The target was the bacterial ribosomal protein S18 acetylase RimI.

Target sequence: MITTWFLQYQGPIQLLPILPENCLLMEATVASPELSQFLFTAVGNHWQWFSRLSWDYQQWLSYLSNESVRTWVLYQRGTPAGFIELNYHADSQQGPSVELKFFGLLPAFTGQGLGPKLLQAAIALGQQWLTGSTPDTIAGTSANVWVHTCSDDHPAALPTYQKAGFVIYRTSKDPADTPDNYAEAALCREYIYSRLAYFK

Starting nanobody, numbered sequentially along the chain: EVQLVESGGGLVQAGGSLGLSCSASGLTLSRNPNGWYRQAPGKQREFVARIVPPGRTFYADTVKGRFTISRDNAKNTVYLQMNSLKPEDTAVYYCSSLIFTGKTYWGQGTLVTVSS

Modelled complex:
Amino acid sequence: MITTWFLQYQGPIQLLPILPENCLLMEATVASPELSQFLFTAVGNHWQWFSRLSWDYQQWLSYLSNESVRTWVLYQRGTPAGFIELNYHADSQQGPSVELKFFGLLPAFTGQGLGPKLLQAAIALGQQWLTGSTPDTIAGTSANVWVHTCSDDHPAALPTYQKAGFVIYRTSKDPADTPDNYAEAALCREYIYSRLAYFK
Amino acid sequence: EVQLVESGGGLVQAGGSLGLSCSASGLTLSRNPNGWYRQAPGKQREFVARIVPPGRTFYADTVKGRFTISRDNAKNTVYLQMNSLKPEDTAVYYCSSLIFTGKTYWGQGTLVTVSS
Repeated sequence: MITTWFLQYQGPIQLLPILPENCLLMEATVASPELSQFLFTAVGNHWQWFSRLSWDYQQWLSYLSNESVRTWVLYQRGTPAGFIELNYHADSQQGPSVELKFFGLLPAFTGQGLGPKLLQAAIALGQQWLTGSTPDTIAGTSANVWVHTCSDDHPAALPTYQKAGFVIYRTSKDPADTPDNYAEAALCREYIYSRLAYFK
Repeated sequence: EVQLVESGGGLVQAGGSLGLSCSASGLTLSRNPNGWYRQAPGKQREFVARIVPPGRTFYADTVKGRFTISRDNAKNTVYLQMNSLKPEDTAVYYCSSLIFTGKTYWGQGTLVTVSS
């Protein structure tokens, strides 16, 4: 039985964080399956992200070419340190929303306080996307930025979102896909690395 | 270098229509919120309309139902169609683009004069 929590951001309007001087946040505006596959596997291996490990080049390219999918990369000293992927949803029942689809740091870049800053950036970017401006257009209506996580994700995920101001608004329970996928994720990561070198 | 260039301003009779355009170079409009603001003589610049990716629009109450913002991604151009114009719409109209860093780029403005 897998529990999935859906959380909506309920905190104040966020500005982009002040990043350390040796850091830069940039949007990846060119759809690059090589870049996104690398980021997904390099960050997601320790967070149990399995959903895209079987994607081929065209599946990645089609996904990334959608205007509703946007990716930002955090660099430290010119080196990719982490990323944010946001998805825009035009759903009609509660108005448009932005999903924080994936975010995180590569393992070598953890432990420096960058995680909270990256999450702050993700919230700010989602709010900006929904409103198209800073405070002069947000009057009276909160921007719907949300995330979901499940009982099979890294145990720090849910507390991290809650500490940042996300509040559970829905919970679902589903039959489990087993955590045995971790060994398959490691094998897929090795396969993906060999394919990335091939694409050079 | 980022440049936004407005065109289409001019003199028009009350009740008439006018279309403004804003062409961009140095950035891609389809990835950013784009807007129109106006400034009448002796007044502060005020919001008129905004379009956000992938196409959601917002309008000031004073122009709602009369003005329409749109974007042509292939031409990297945003438009403001102004109908049922009133003398109170007389102003310099500026287009804007807000990039994710929080910086706003502005055009030089185009004058719209609505005569009674």

All structures and effects on binding described here were predicted by computation, not measured.

## Mutant 1: R56Y

Arg56, in the binder's CDR2, lay against Pro96 in a target loop. With tyrosine in its place, predicted affinity fell steeply, and the starting design remained the incumbent. No reliable complex could be modelled, perhaps because a rigid ring could not follow the path of the long, flexible arginine.

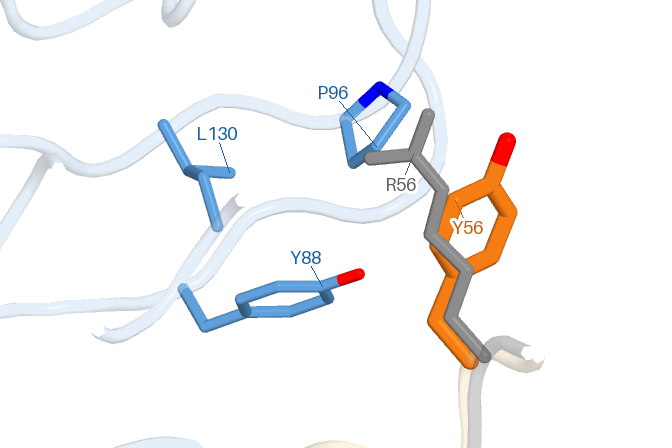
R56Y near target Tyr88, Pro96 and Leu130, with the old side chain gray, the new one orange and target residues blue. Here and below, any dashes link polar atoms that lie close in one sampled model; the description keeps to bonds found in a majority of the models.

## Mutant 2: L98R

L98R placed a charge in CDR3, where leucine had touched target Gln128 and Ser133. The mutant ranked far lower than the incumbent and was dropped. Its position on the target was uncertain, but the site may have lacked room for a longer, charged side chain.

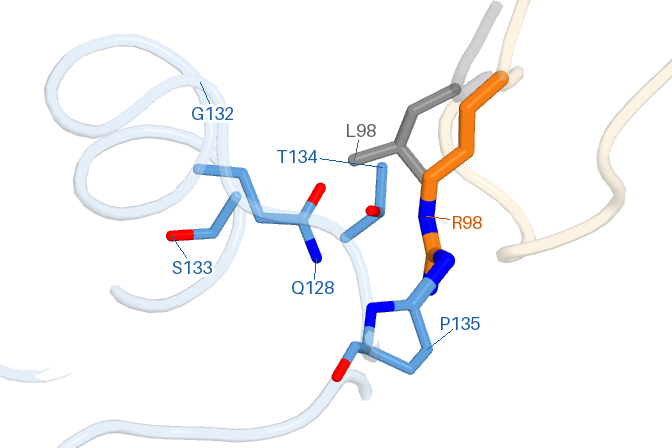
L98R with target Gln128 and the stretch from Gly132 to Pro135.

## Mutant 3: R31N

Asparagine replaced CDR1 Arg31, which formed a salt bridge with target Glu27, touched Thr29 and made a backbone hydrogen bond to the like-charged Arg70. The result was a much poorer predicted binder. No dependable pose emerged, and losing the salt bridge probably outweighed any relief of repulsion from target Arg70.

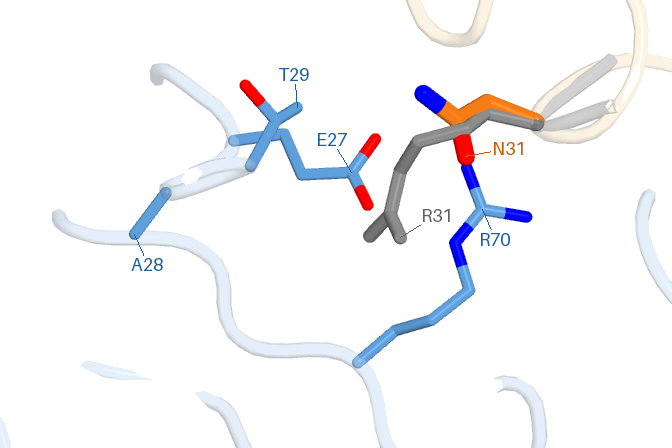
R31N laid onto the incumbent's pose, beside target Glu27, Thr29 and Arg70.

## Mutant 4: S30R/P54Y

This pair altered CDR1 Ser30, which had no steady contact, and CDR2 Pro54, which rested on target Tyr88. Predicted affinity rose, and the mutant became the incumbent.

Arg30 formed a salt bridge with target Glu67, while Tyr54 kept the Tyr88 contact and hydrogen-bonded to the backbone of target Ser68. Binder Val52 now reached target Leu130 and Thr131, and Pro53 traded its backbone hydrogen bond to target Trp129 for packing. Arg31 and Leu98 lost touch with target Thr29 and Ser133, respectively. The new charge pair and the larger ring may both have helped, but their contributions could not be separated.

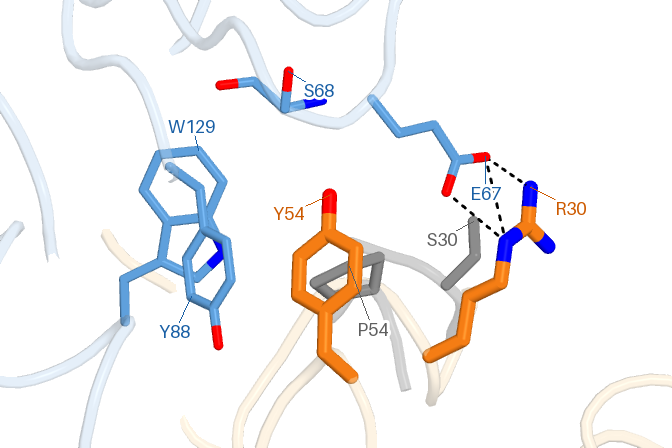
S30R/P54Y with target Glu67, Ser68, Tyr88 and Trp129.

## Mutant 5: P33A

Pro33 of CDR1, which sat against target Gly132, was changed to alanine. This was predicted to be severely damaging and was not kept. The mutant could not be placed with confidence. Proline may have both stiffened the loop and fitted closely against the backbone that a glycine leaves exposed.

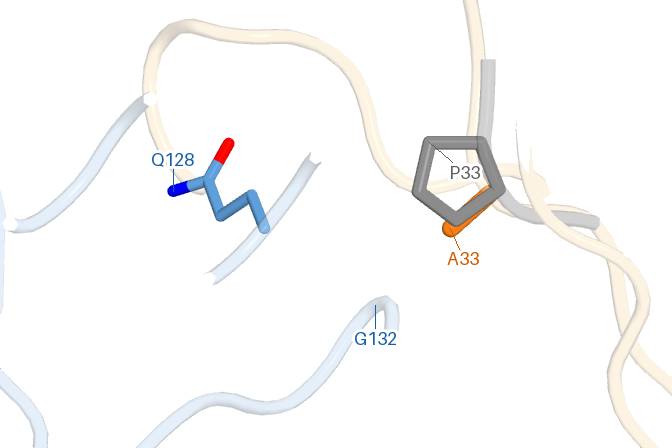
P33A beside target Gln128 and Gly132.

## Mutant 6: P53I

P53I exchanged the CDR2 proline lying against Trp129, in a target helix, for a branched hydrophobic residue. It scored far below the incumbent. No convincing complex was obtained, suggesting that proline's compact shape or backbone constraint mattered more than hydrophobicity alone.

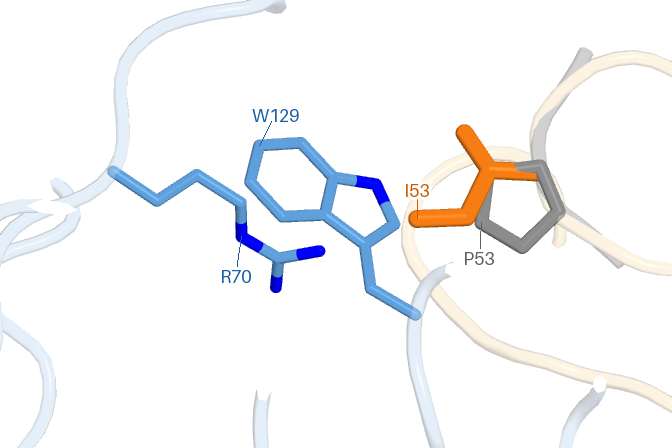
P53I superimposed on the incumbent's pose, with target Arg70 and Trp129.

## Mutant 7: F58L/F100S

Two binder phenylalanines were replaced together. Phe58 in CDR2 touched target Thr131, Ala139 and Thr141, while Phe100 in CDR3 lay among target Arg70, Trp72, Leu125, Gln128 and Trp129. Predicted affinity fell sharply, and both mutations were discarded. The binding mode was unresolved. A small polar serine would plausibly leave the tryptophan-lined patch uncovered, but the loss could not be assigned to either mutation.

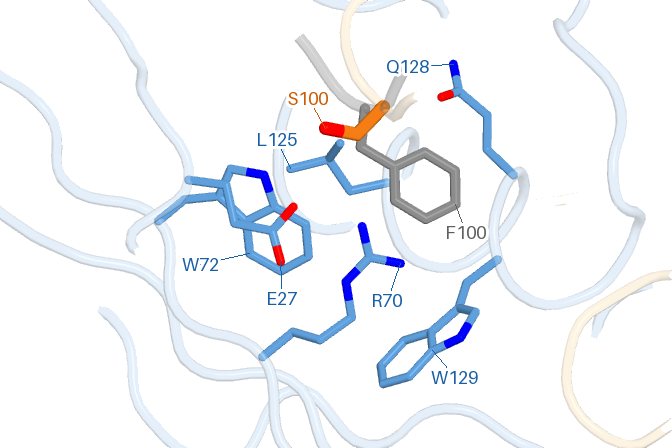
F100S among target Arg70, Trp72, Leu125, Gln128 and Trp129.

## Mutant 8: R56I/L98V

In the incumbent, Arg56 touched target Pro96 and hydrogen-bonded to the backbone of Leu130, while binder Leu98 met target Gln128. Shortening them to isoleucine and valine gave a far poorer predicted binder, with no trustworthy pose. Isoleucine has no side-chain hydrogen-bond donor and valine has less reach than leucine, so either change could have been responsible.

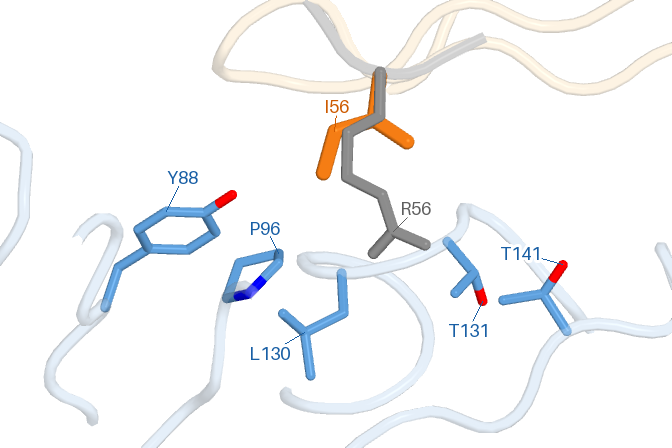
R56I laid onto the incumbent's pose, near target Pro96, Leu130 and Thr131.

## Mutant 9: I99L

Ile99 in CDR3, which made no lasting contact with the target, became leucine. The mutation was predicted to be tolerated but brought no clear gain, so the incumbent stood. Leu99 only grazed target Gln128, and binder Arg31 gained packing against target Arg70. The position appeared peripheral enough to accept either isomer.

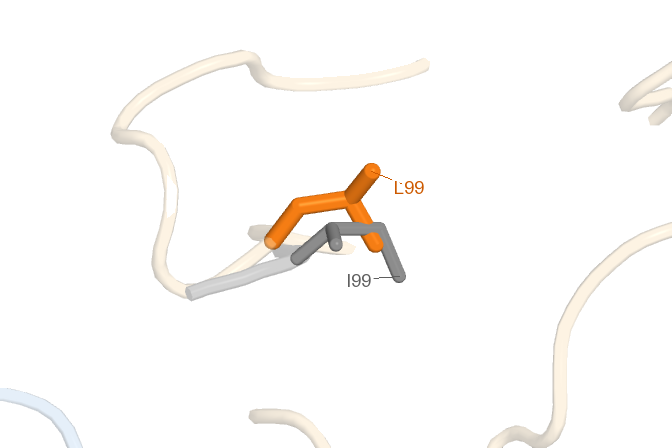
I99L, with no target residue close enough to be drawn.

## Mutant 10: R56I

Isoleucine was next introduced alone, replacing the arginine that engaged target Pro96 and the Leu130 backbone. The mutant ranked far lower than the incumbent and had no well-defined pose. R56I was therefore sufficient for a large loss, leaving the effect of L98V unknown. Since tyrosine had also fared badly, the site probably depended on arginine's reach and polar tip.

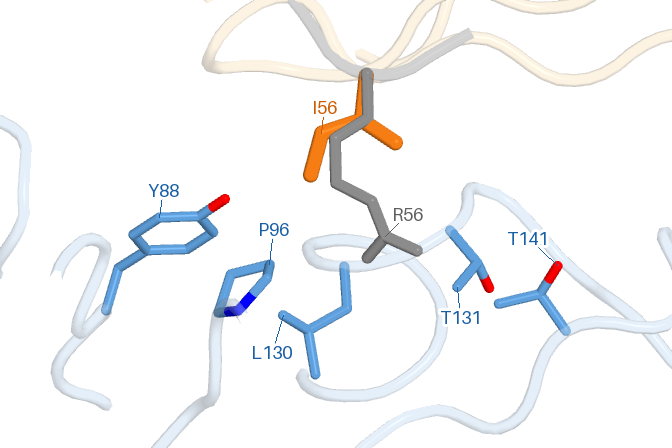
R56I overlaid on the incumbent's pose, with target Tyr88, Pro96, Leu130, Thr131 and Thr141.

## Mutant 11: R31Y/F58M

Tyrosine replaced binder Arg31, the partner of target Glu27 and Arg70, and methionine replaced the Phe58 ring beside target Thr131, Ala139 and Thr141. Together they were predicted to be highly damaging, and neither was retained. No credible complex was available to inspect. Loss of the salt bridge would fit the earlier R31N result, although removing the ring may also have contributed.

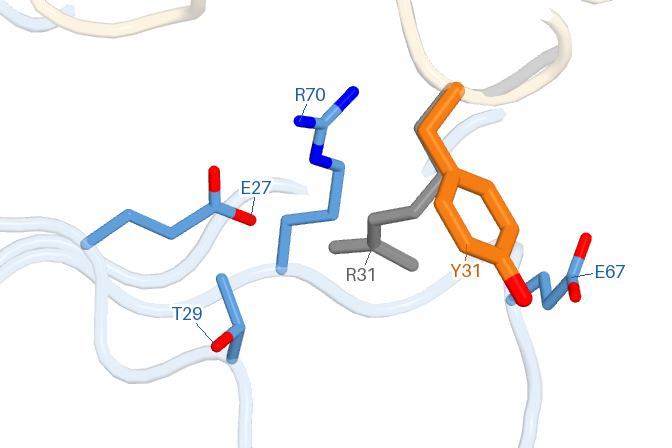
R31Y laid onto the incumbent's pose, near target Glu27, Thr29, Glu67 and Arg70.

## Mutant 12: T28I

T28I made a CDR1 position with no regular target contact more hydrophobic. The mutant scored about level with the incumbent and was not carried forward. Ile28 likewise found no steady partner, which probably explained the indifference.

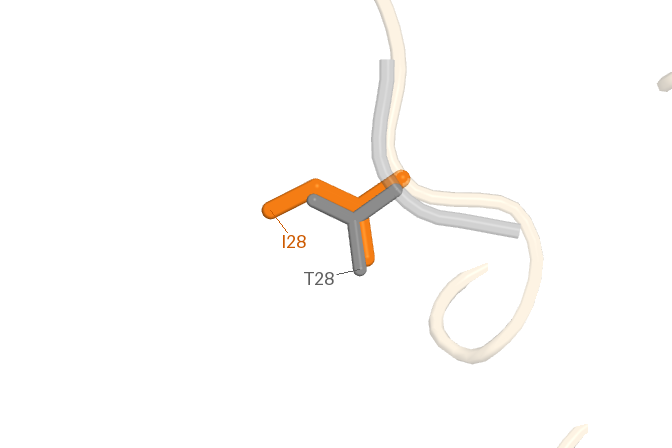
T28I, with no target residue near enough to show.

## Mutant 13: Y54F

Y54F removed the hydroxyl from binder Tyr54, which had hydrogen-bonded to the backbone of target Ser68 and leaned on Tyr88. Predicted affinity rose markedly, making this the incumbent.

Phe54 lacked the hydrogen bond but nestled against target Glu67, Tyr88 and Trp129, and binder Arg31 gained packing against target Arg70. The hydroxyl may have held the ring away from a better fit, or cost more to strip of water than its hydrogen bond repaid.

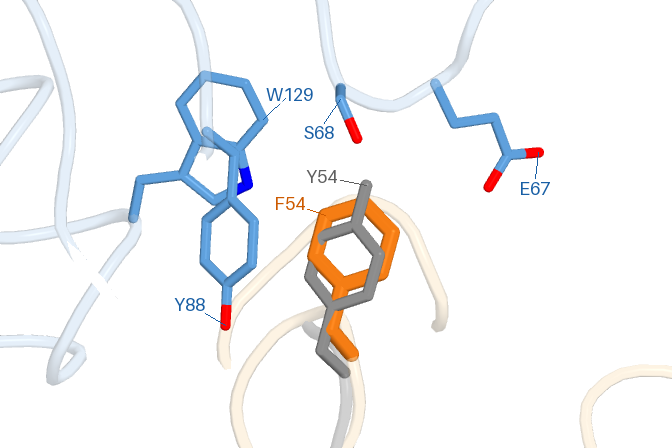
Y54F with target Glu67, Ser68, Tyr88 and Trp129.

## Mutant 14: R50S

Arg50 in CDR2 hydrogen-bonded to the backbone of target Thr131 and lay against Gly132. With serine there, the design was a poorer predicted binder, and arginine was kept. Ser50 merely brushed target Thr131, apparently too short to preserve the backbone bond.

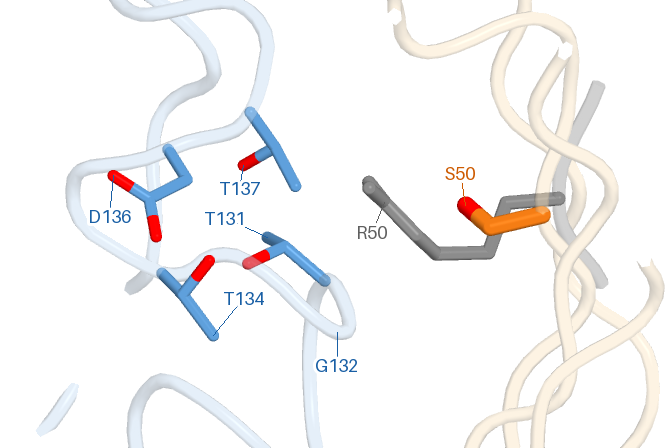
R50S near target Thr131, Gly132, Asp136 and Thr137.

## Mutant 15: G102T

Threonine replaced CDR3 Gly102, which had made only glancing contact with target Leu16. The mutant scored above the incumbent and succeeded it. Thr102 had no steady contact of its own, but its neighbour Thr101 now met target Leu16 and Leu25 and hydrogen-bonded to the Leu25 backbone. Binder Arg31 lost its packing against target Arg70. The benefit seemed indirect: replacing a flexible glycine may have favored a loop shape that brought Thr101 to the target.

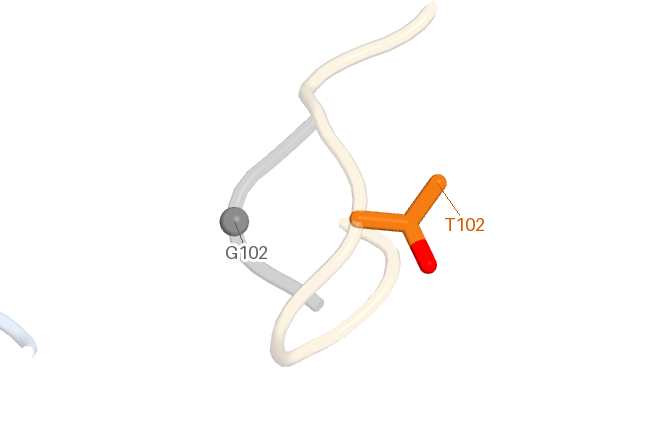
G102T, with the previous binder laid onto the new pose and no target residue close enough to be drawn.

## The resulting design and the target's preferences

The best design carried S30R/P54F/G102T and was a far better predicted binder than the starting nanobody, with a confidently modelled interface.

Final sequence: EVQLVESGGGLVQAGGSLGLSCSASGLTLRRNPNGWYRQAPGKQREFVARIVPFGRTFYADTVKGRFTISRDNAKNTVYLQMNSLKPEDTAVYYCSSLIFTTKTYWGQGTLVTVSS

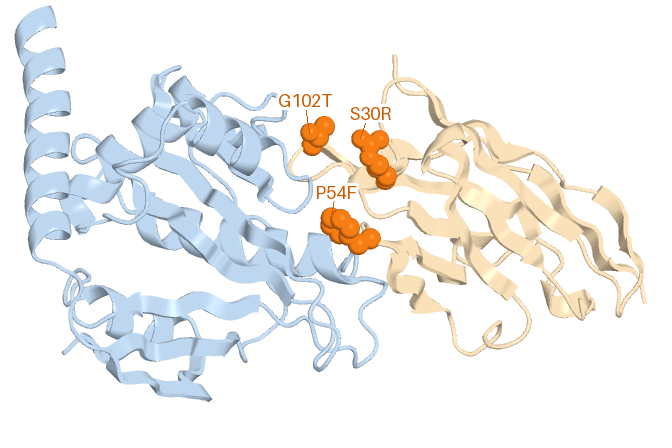
The final complex, with the target pale blue, the binder pale orange and side chains that differ from the start as orange spheres.

The predictions favored arginine at binder position 31, facing target Glu27, and at 50 and 56, reaching the target backbone from Leu130 to Gly132. Arginine at 30, opposite target Glu67, was supported only as part of a double mutant. Prolines were preferred at binder positions 33 and 53, and phenylalanine over tyrosine at 54, beside target Tyr88 and Trp129.

In CDR3, the models favored leucine over arginine at 98, and threonine over glycine at 102, apparently to position Thr101. Binder Phe100 covered the patch around target Trp72 and Trp129, and Phe58 lay on target Thr131 and Thr141. Both rings seemed worth keeping, although neither was changed alone. Framework Tyr37 and Phe47 touched target Thr137 but were never varied, and the mutations at binder positions 28 and 99 made little difference.

On these predictions, the changes to avoid were replacing Arg31, Arg50 or Arg56 with uncharged residues, removing Pro33 or Pro53, and putting a hydroxyl on the ring at 54 or a long, charged side chain at 98.